Mutating a minibinder against a mycothiol-dependent maleylpyruvate isomerase domain protein

The surface covered by the binder was mostly helical, with arginines and a few acidic residues set among small polar and aliphatic side chains. It belonged to a mycothiol-dependent maleylpyruvate isomerase metal-binding domain-containing protein from Actinomycetota.

Target sequence: MTFPEDPDRELRRLHRRAATDMAARMRLPAWEHLSLPLAAPMGHLRVADLLRRVVEANVAFAALLLGQSPPDSPAGSPPELPTGSASVSADPVTEVIESIRTVLTVVRGLDPDQGFSPELRIRFWQRIAELTVLGHDLQQAIGSGAGVDDLLVDRLASVAPDVTVWPNLGAIAIPDDEPVDVTTAVLARHGRPRGRILVPSDNCATGTC

Starting binder, 71 residues: MINLKLSPKAAEALKMILLGKFSGEEFDFKKKDSRYSAFSDSDLKEVAKVFKKIKSDDEMEDLFMSLVSKN

This is the structural model for those sequences.
């Protein structure tokens, strides 16, 4: 008797939750937000860079799940567009949503009788952690939107293995004599200082919860 | 969700409730006044009927992604 829920089923559920949370956040950025810097210490990156990373990582994960060679870095390296990267392709918000639709469709198509390998479980955790933390980063850059999902944070803190979230900033040390909540601890593991806690009513699209 | 017919306001309410649900919020049609005050009781009743028709997490996911994709 190890769990009330199958660990692989939990990973599918948490990934769906993290991915749909990111999709929901795509109502927030307007074209003028795309050039906003991310919060310190990521001020050299823009919201557009965050959106591009979400697309690239979702596409790479979908390809991995299909047994395909992931694209060699889709574009080779980050685009050379310091601002206005929305003008390089179609709508980057639409691209994020479509990449999420793609990866969720692929996950749904996995054989339910085939257990995940340990390596695949780590890749699921990496996607869950990255989508969760980048949702926080987006909220902080734009100054609006829902805070991090408490359930995702709790599971990342309690059961997730050590995974890397883009960009890899190295962990922030927390003094032993200052207890912090679980959210602060998880963000610190990924190099993010705890940002402002926004009023929840601003988190619902168009002025509801 | 192949046969849903919702008014535009009810479709927007559904999207917002699904956002909350995927973010871990429990939704109670009787206790959501402050968060959904922009929507009529009729709109929220349409949404409640939709939730009774959802048979799986996959259907809920498809519905949400459809609502987000169309605007």
């Amino acid at each position: 008797m190890t769990f009330p829920e199958d660990p692989d089923r939990e990973l599918r559920r948490l990934h769906r939750r993290a991915a749909t949370d990111m999709a929901a956040r795509m109502r927030l950025p307007a074209w003028e937000h795309l050039s906003l810097p991310l919060a310190a210490p990521m001020g050299h990156l823009r919201v557009a860079d965050l959106l591009r990373r979400v697309v690239e990582a979702n596409v790479a994960f979908a390809a991995l799940l299909l047994g395909q060679s992931p694209p060699d870095s889709p574009a080779g390296s980050p685009p050379e567009l310091p601002t206005g990267s929305a003008s390089v392709s179609a709508d980057p918000v639409t691209e994020v949503i479509e990449s999420i639709r793609t990866v969720l469709t692929v996950v749904r198509g996995l054989d339910p009788d085939q257990g995940f390998s340990p390596e695949l479980r780590i890749r699921f955790w990496q996607r869950i952690a990255e989508l969760t933390v980048l949702g926080h980063d987006l909220q902080q850059a734009i100054g609006s939107g829902a805070g991090v999902d408490d359930l995702l944070v709790d599971r990342l803190a309690s059961v997730a293995p050590d995974v890397t979230v883009w960009p890899n900033l190295g962990a922030i040390a927390i003094p032993d004599d200052e207890p912090v909540d679980v959210t602060t601890a998880v963000l610190a593991r990924h190099g993010r200082p705890r940002g402002r806690i926004l009023v929840p009513s601003d988190n619902c699209a168009t002025g509801t919860c | 969700m192949i046969n849903l017919k919702l008014s535009p306001k009810a479709a927007e309410a559904l999207k917002m409730i699904l956002l909350g649900k995927f973010s871990g919020e429990e939704f109670d049609f009787k206790k959501k006044d402050s968060r959904y005050s922009a929507f009529s009781d009729s709109d929220l009743k349409e949404v409640a009927k939709v939730f009774k028709k959802i048979k799986s997490d996959d259907e809920m996911e498809d519905l949400f992604m459809s609502l987000v994709s169309k605007n």

All structures and effects reported here were computed, and none was measured. Each candidate was made from the best design so far, the parent, and compared with it. The starting binder, the first parent, had no reliably predicted placement on the target.

Candidate 1. Taken on its own, Met16Ala appeared roughly neutral for predicted binding. It trimmed a long hydrophobic side chain in binder helix 1 to a methyl group. The binder's placement stayed uncertain, and the parent was kept.

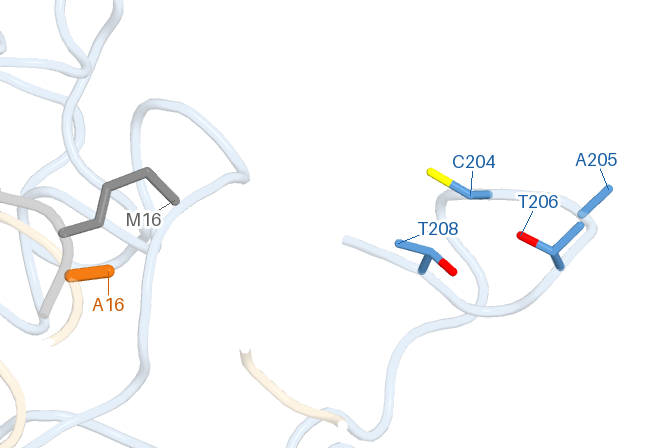
Binder mutation Met16Ala with target Cys204, Ala205, Thr206 and Thr208; in close-ups the old side chain is gray, the new one orange and target residues blue. Each close-up shows one of several predicted models, with close polar atoms joined by dashes; the text counts only contacts that most of the models share.

Candidate 2. Modelled engagement of the target by the Asp58Gln variant waned. Binder helix 3 lost a negative charge, plausibly a drawback against an arginine-rich surface, although neither design docked clearly enough to show a partner.

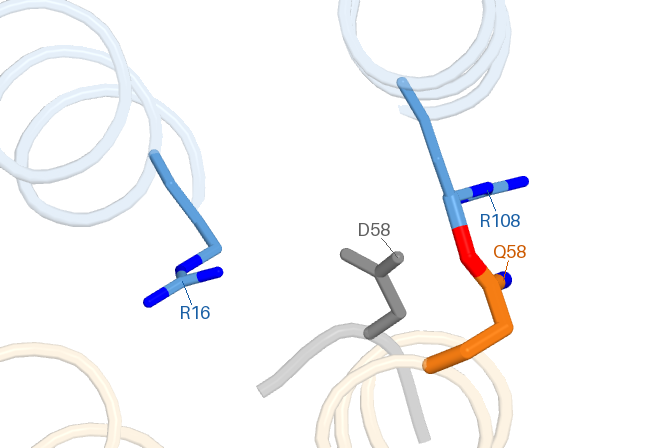
Binder mutation Asp58Gln with target Arg16 and Arg108.

Candidate 3. Relative to the parent, Glu61Leu made the predicted interaction weaker. Leucine suits a helix but cannot form salt bridges, so losing another helix 3 carboxylate may have mattered. No dependable contacts were available to check this.

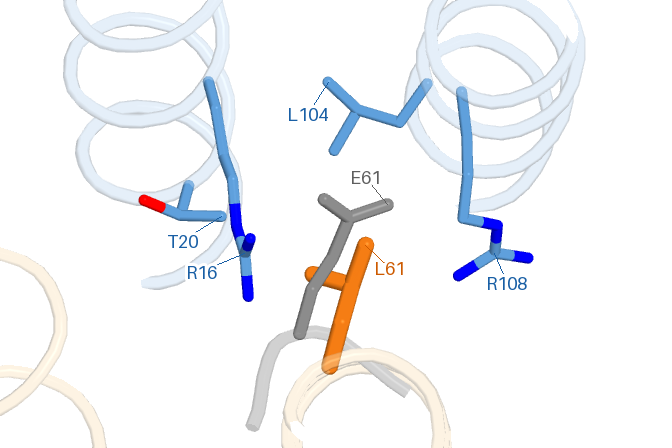
Binder mutation Glu61Leu with target Arg16, Thr20, Leu104 and Arg108.

Candidate 4. With Glu61Met, Asp62Glu and Phe64Leu, predicted binding trailed that of the parent. Binder helix 3 lost one acid, had another lengthened and gave up an aromatic ring. The complex remained ill-defined, and the three effects could not be separated.

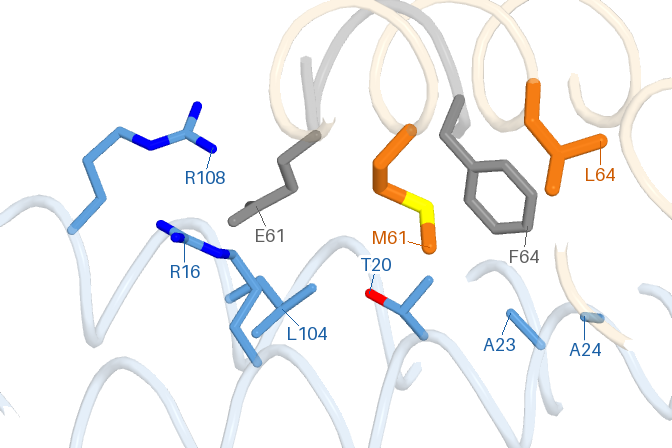
Binder mutations Glu61Met and Phe64Leu with target Arg16, Thr20, Ala23, Ala24, Leu104 and Arg108.

Candidate 5. The model suggested that Glu12Leu left affinity lower than before. A bulky hydrophobe replaced an acid in binder helix 1, and with no settled binding mode the cause was unclear.

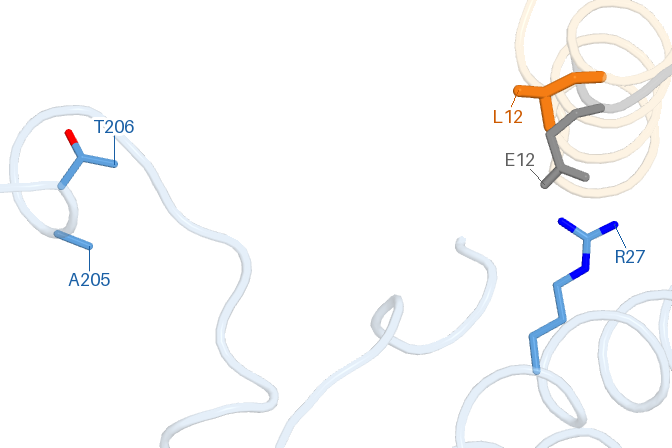
Binder mutation Glu12Leu with target Arg27, Ala205 and Thr206.

Candidate 6. Logged Phe39Ile, Phe64Tyr and Met65Asp. Predicted affinity: worsened. A binder loop lost an aromatic ring, while two hydrophobic helix 3 residues became more polar. This could have disturbed the fold or a binding face, but the uncertain docking could not say which.

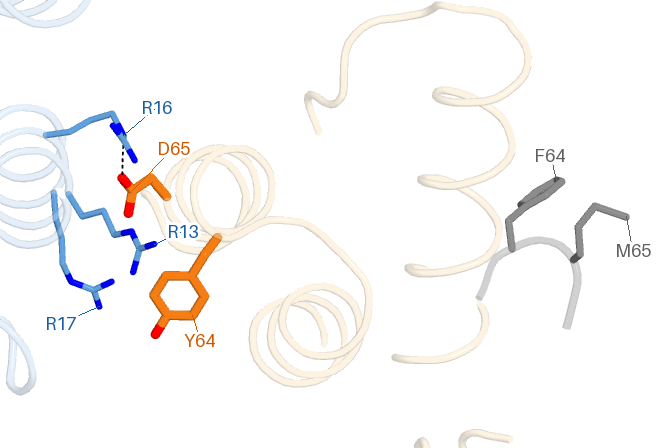
Binder mutations Met65Asp and Phe64Tyr with target Arg13, Arg16 and Arg17, the old binder laid onto the new pose.

Candidate 7. By itself, Phe64Trp appeared to disfavor predicted binding. The larger ring may have been hard to accommodate on binder helix 3, though no trustworthy contacts supported that reading.

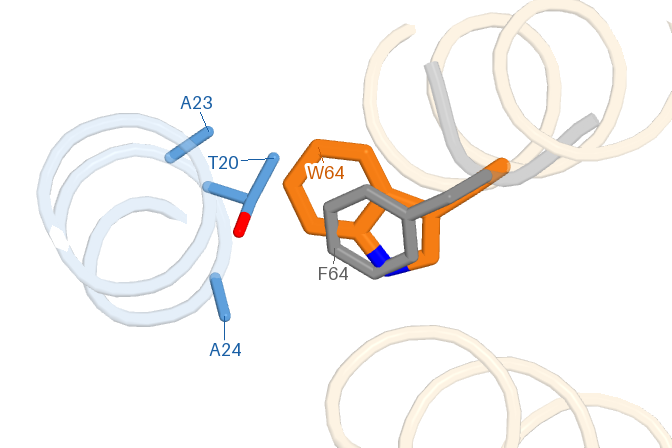
Binder mutation Phe64Trp with target Thr20, Ala23 and Ala24.

Candidate 8. With Met65Thr, computed engagement of the target fell. Threonine is shorter and more polar than methionine, and its branching suits a helix less well. Any of these could have hurt binder helix 3, and the placement was still unresolved.

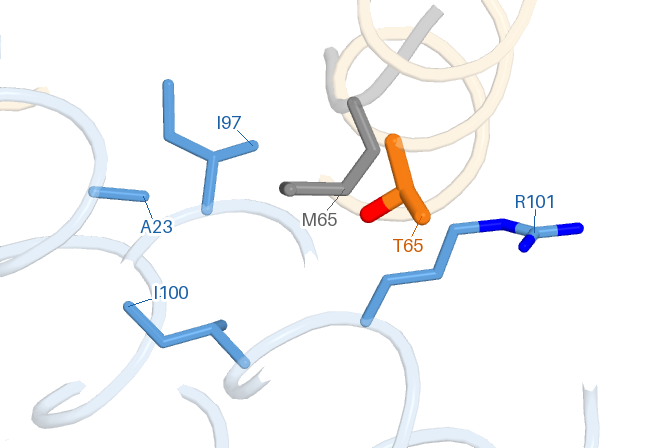
Binder mutation Met65Thr with target Ala23, Ile97, Ile100 and Arg101.

Candidate 9. Compared with the parent, Phe64Tyr weakened the modelled interaction. This isolated one mutation from candidate 6 and showed that a single added hydroxyl was unfavorable, again without a credible complex to explain why.

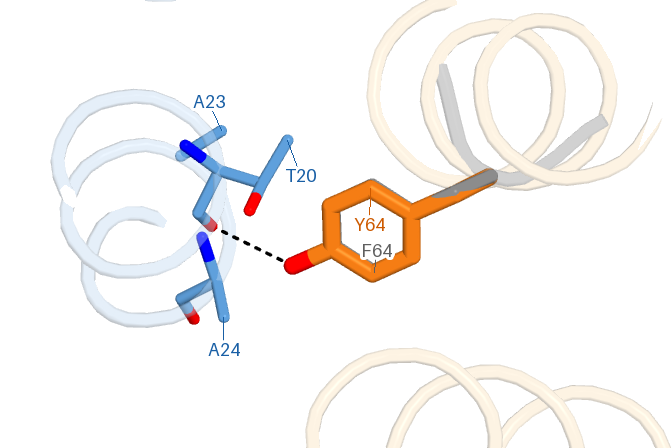
Binder mutation Phe64Tyr with target Thr20, Ala23 and Ala24.

Candidate 10. For the Ser23Leu, Tyr36Trp and Asp58Tyr variant, predicted binding fell short of the parent's. Larger side chains entered binder helix 1, a loop and helix 3. As in candidate 2, the charge of Asp58 was lost, but neither a clear pose nor a single culprit emerged.

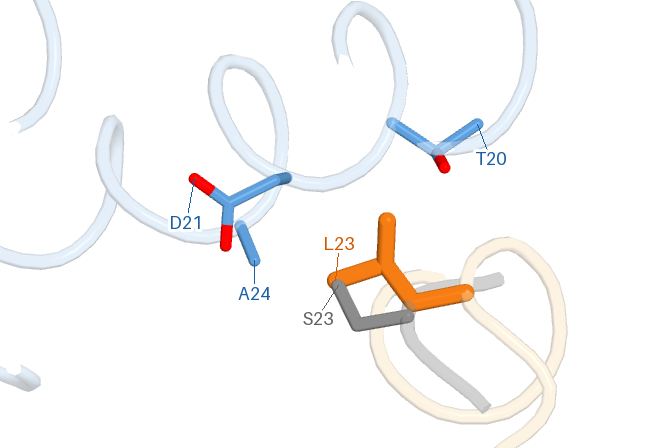
Binder mutation Ser23Leu with target Thr20, Asp21 and Ala24, the old binder laid onto the new pose.

Candidate 11. Gly24Glu, Arg35Tyr and Phe64Ala together lowered affinity in the model. The binder's loops lost a flexible glycine and a positive charge, and helix 3 lost a ring. No reliable contacts explained the result, and the starting binder remained the parent.

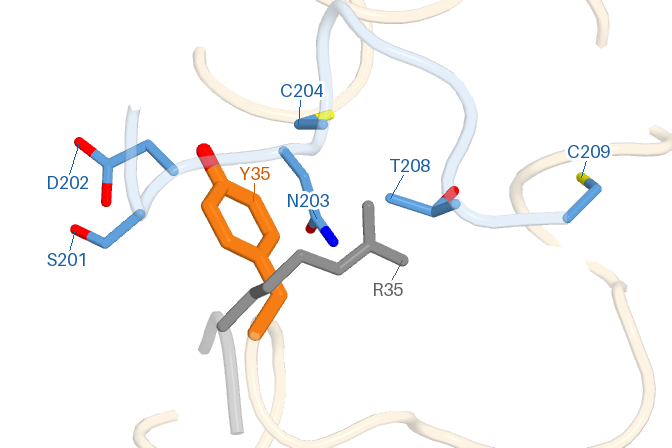
Binder mutation Arg35Tyr with target Ser201, Asp202, Asn203, Cys204, Thr208 and Cys209.

Candidate 12. Logged Glu12Ser, Lys15Ile and Ser66Asp. Predicted affinity: greatly improved. The binder now docked in a well-defined way. In helix 1, Ser12 hydrogen-bonded to target Arg27 and Ile15 rested against the same arginine. In helix 3, Asp66 formed a salt bridge with target Arg101. Removing the lysine may have relieved repulsion from Arg27 while supplying a nonpolar partner for its long side chain. Losing Glu12 had not sufficed with leucine in candidate 5, but no mutation here could be credited individually. All three were carried forward in the new parent.

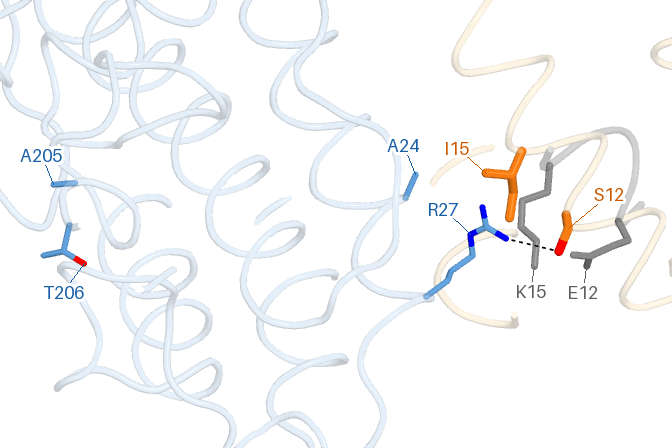
Binder mutations Lys15Ile and Glu12Ser with target Ala24, Arg27, Ala205 and Thr206.

Candidate 13. Taken together, Ser23Trp, Asp58Gln and Asp62Glu appeared to disfavor predicted binding strongly. In the parent, binder Ser23 in helix 1 lay against target Arg17 and hydrogen-bonded to it. Binder Asp58 formed a salt bridge with target Arg16, and met target Arg108 through packing and a backbone hydrogen bond. Binder Asp62 paired with Arg108. The variant lost the defined pose altogether. Crowding by tryptophan, the missing charge or the longer acid could each have contributed, and the parent stood.

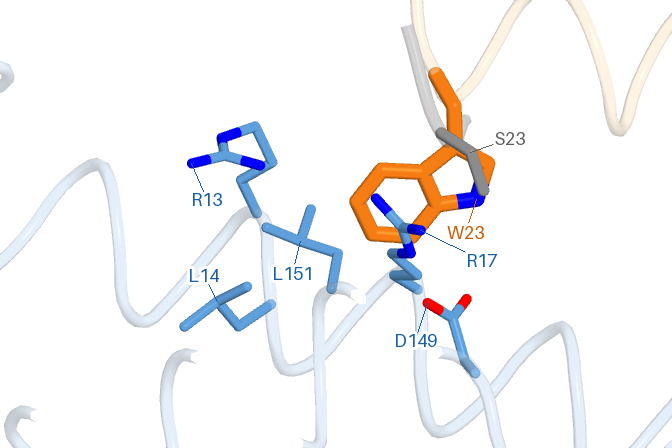
Binder mutation Ser23Trp with target Arg13, Leu14, Arg17, Asp149 and Leu151, the variant laid onto the earlier design's pose.

Candidate 14. Modelled engagement by the Asn71Leu variant dropped sharply. At the binder's C-terminus, asparagine had only grazed target Arg27, whereas leucine packed against it, and binder Asp58 gained a salt bridge to target Arg108. However, binder Asp57 and Asp58 both lost their salt bridges to target Arg16, and binder Val68 left target Ile97. The new terminal contact may have shifted helix 3 at the expense of more useful ones. The mutation was dropped.

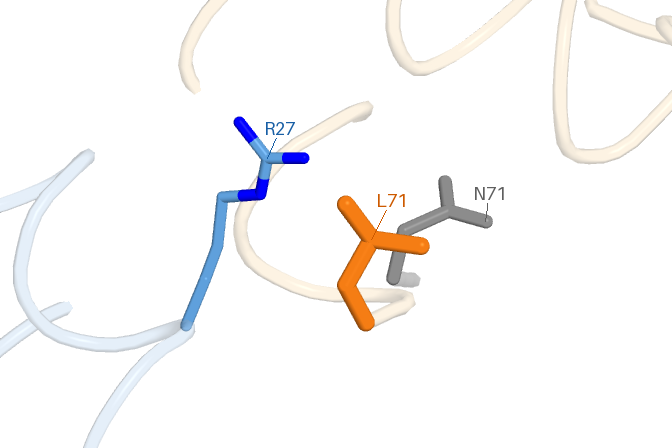
Binder mutation Asn71Leu with target Arg27.

Candidate 15. Relative to the parent, Asp57Ile made the predicted interaction stronger. This binder helix 3 position traded a salt bridge with target Arg16 for packing against it. Binder Asp58 and Glu61 also paired with that arginine, so a third acid may have added little, while isoleucine could cover the nonpolar part of its side chain. This candidate became the parent.

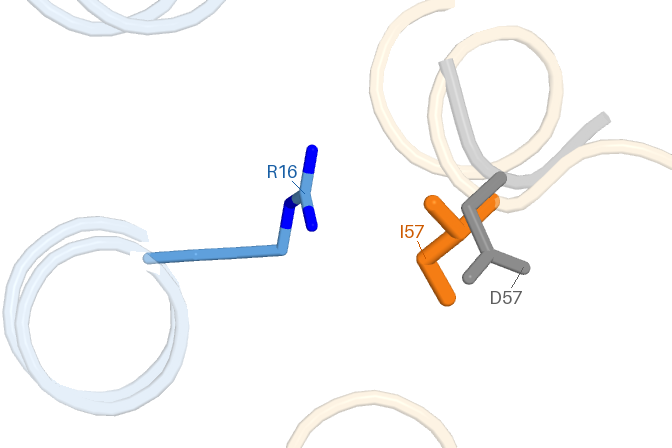
Binder mutation Asp57Ile with target Arg16.

Candidate 16. With Phe22Leu, Ile57Leu and Glu61Arg, predicted binding lagged far behind the parent's. Binder Phe22 in helix 1 had lain against target Arg16 and Thr20, and Ile57 against Arg16. Binder Glu61 had bridged target Arg16 and Arg108 while touching Leu104. The variant no longer docked convincingly. Placing a positive charge between two arginines seemed the likeliest cause, though the two leucines were not tested separately. None of the three was kept.

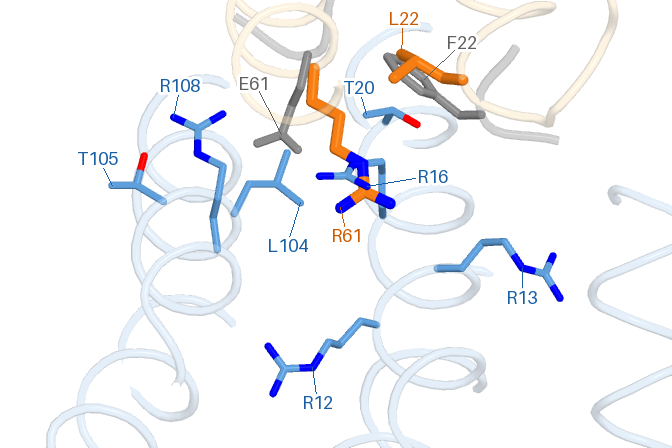
Binder mutations Glu61Arg and Phe22Leu with target Arg12, Arg13, Arg16, Thr20, Leu104, Thr105 and Arg108, the variant laid onto the earlier design's pose.

Candidate 17. The model suggested that Leu19Phe reduced affinity. In binder helix 1, leucine had packed against target Thr20 and Asp21. Phenylalanine kept both contacts and reached target Arg17, and binder Val68 picked up target Ala24, but binder Ser23 lost its backbone hydrogen bond to Arg17. The ring may have displaced that polar contact, at a cost the extra packing did not repay. The parent was retained.

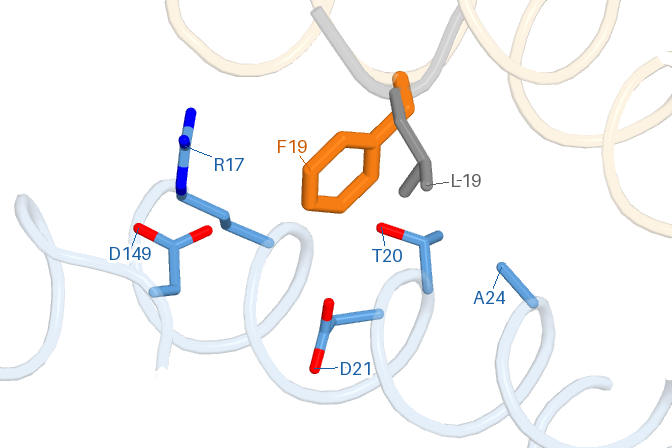
Binder mutation Leu19Phe with target Arg17, Thr20, Asp21, Ala24 and Asp149.

Candidate 15 was the best design overall, carrying Glu12Ser, Lys15Ile, Asp57Ile and Ser66Asp. Its interface was confidently modelled, and its predicted binding far exceeded that of the starting binder.

Final sequence: MINLKLSPKAASALIMILLGKFSGEEFDFKKKDSRYSAFSDSDLKEVAKVFKKIKSIDEMEDLFMDLVSKN

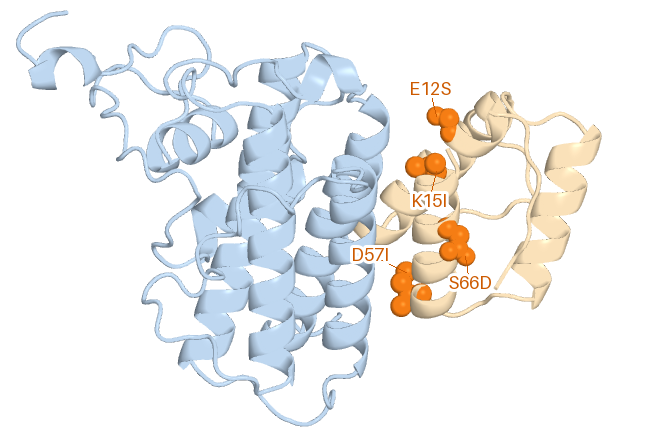
The final complex, with the target pale blue, the binder pale orange and side chains that differ from the start as orange spheres.

Against this target, the predictions favored a binder that met arginines with both charge and nonpolar packing. On binder helix 3, that meant acids at Asp58, Glu61 and Asp62 for target Arg16 and Arg108, with Ile57 covering Arg16. Binder Asp66 and a hydrogen-bonding Ser69 served target Arg101. A long hydrophobe, binder Met65, lay against target Ala23, Ile97, Ile100, Arg101 and Leu104, supported by binder Val68 on Ala23 and Ile97, and by binder Phe64 on target Thr20.

On binder helix 1, the favored design had small hydroxyl side chains, Ser12 and Ser23, for target Arg27 and Arg17 respectively. Between them, binder Ile15 covered target Arg27, Leu19 met Thr20 and Asp21, and Phe22 met Arg16 and Thr20. Several of these roles rested on the modelled structure or on grouped mutations alone.

The predictions argued against removing the acid at binder position 58 or 61, replacing Phe64 or Met65 with the residues tried, and putting phenylalanine at 19 or leucine at 71. Added packing was disfavored where it came with the loss of established contacts, but favored at position 57, where neighboring acids still supplied the charge.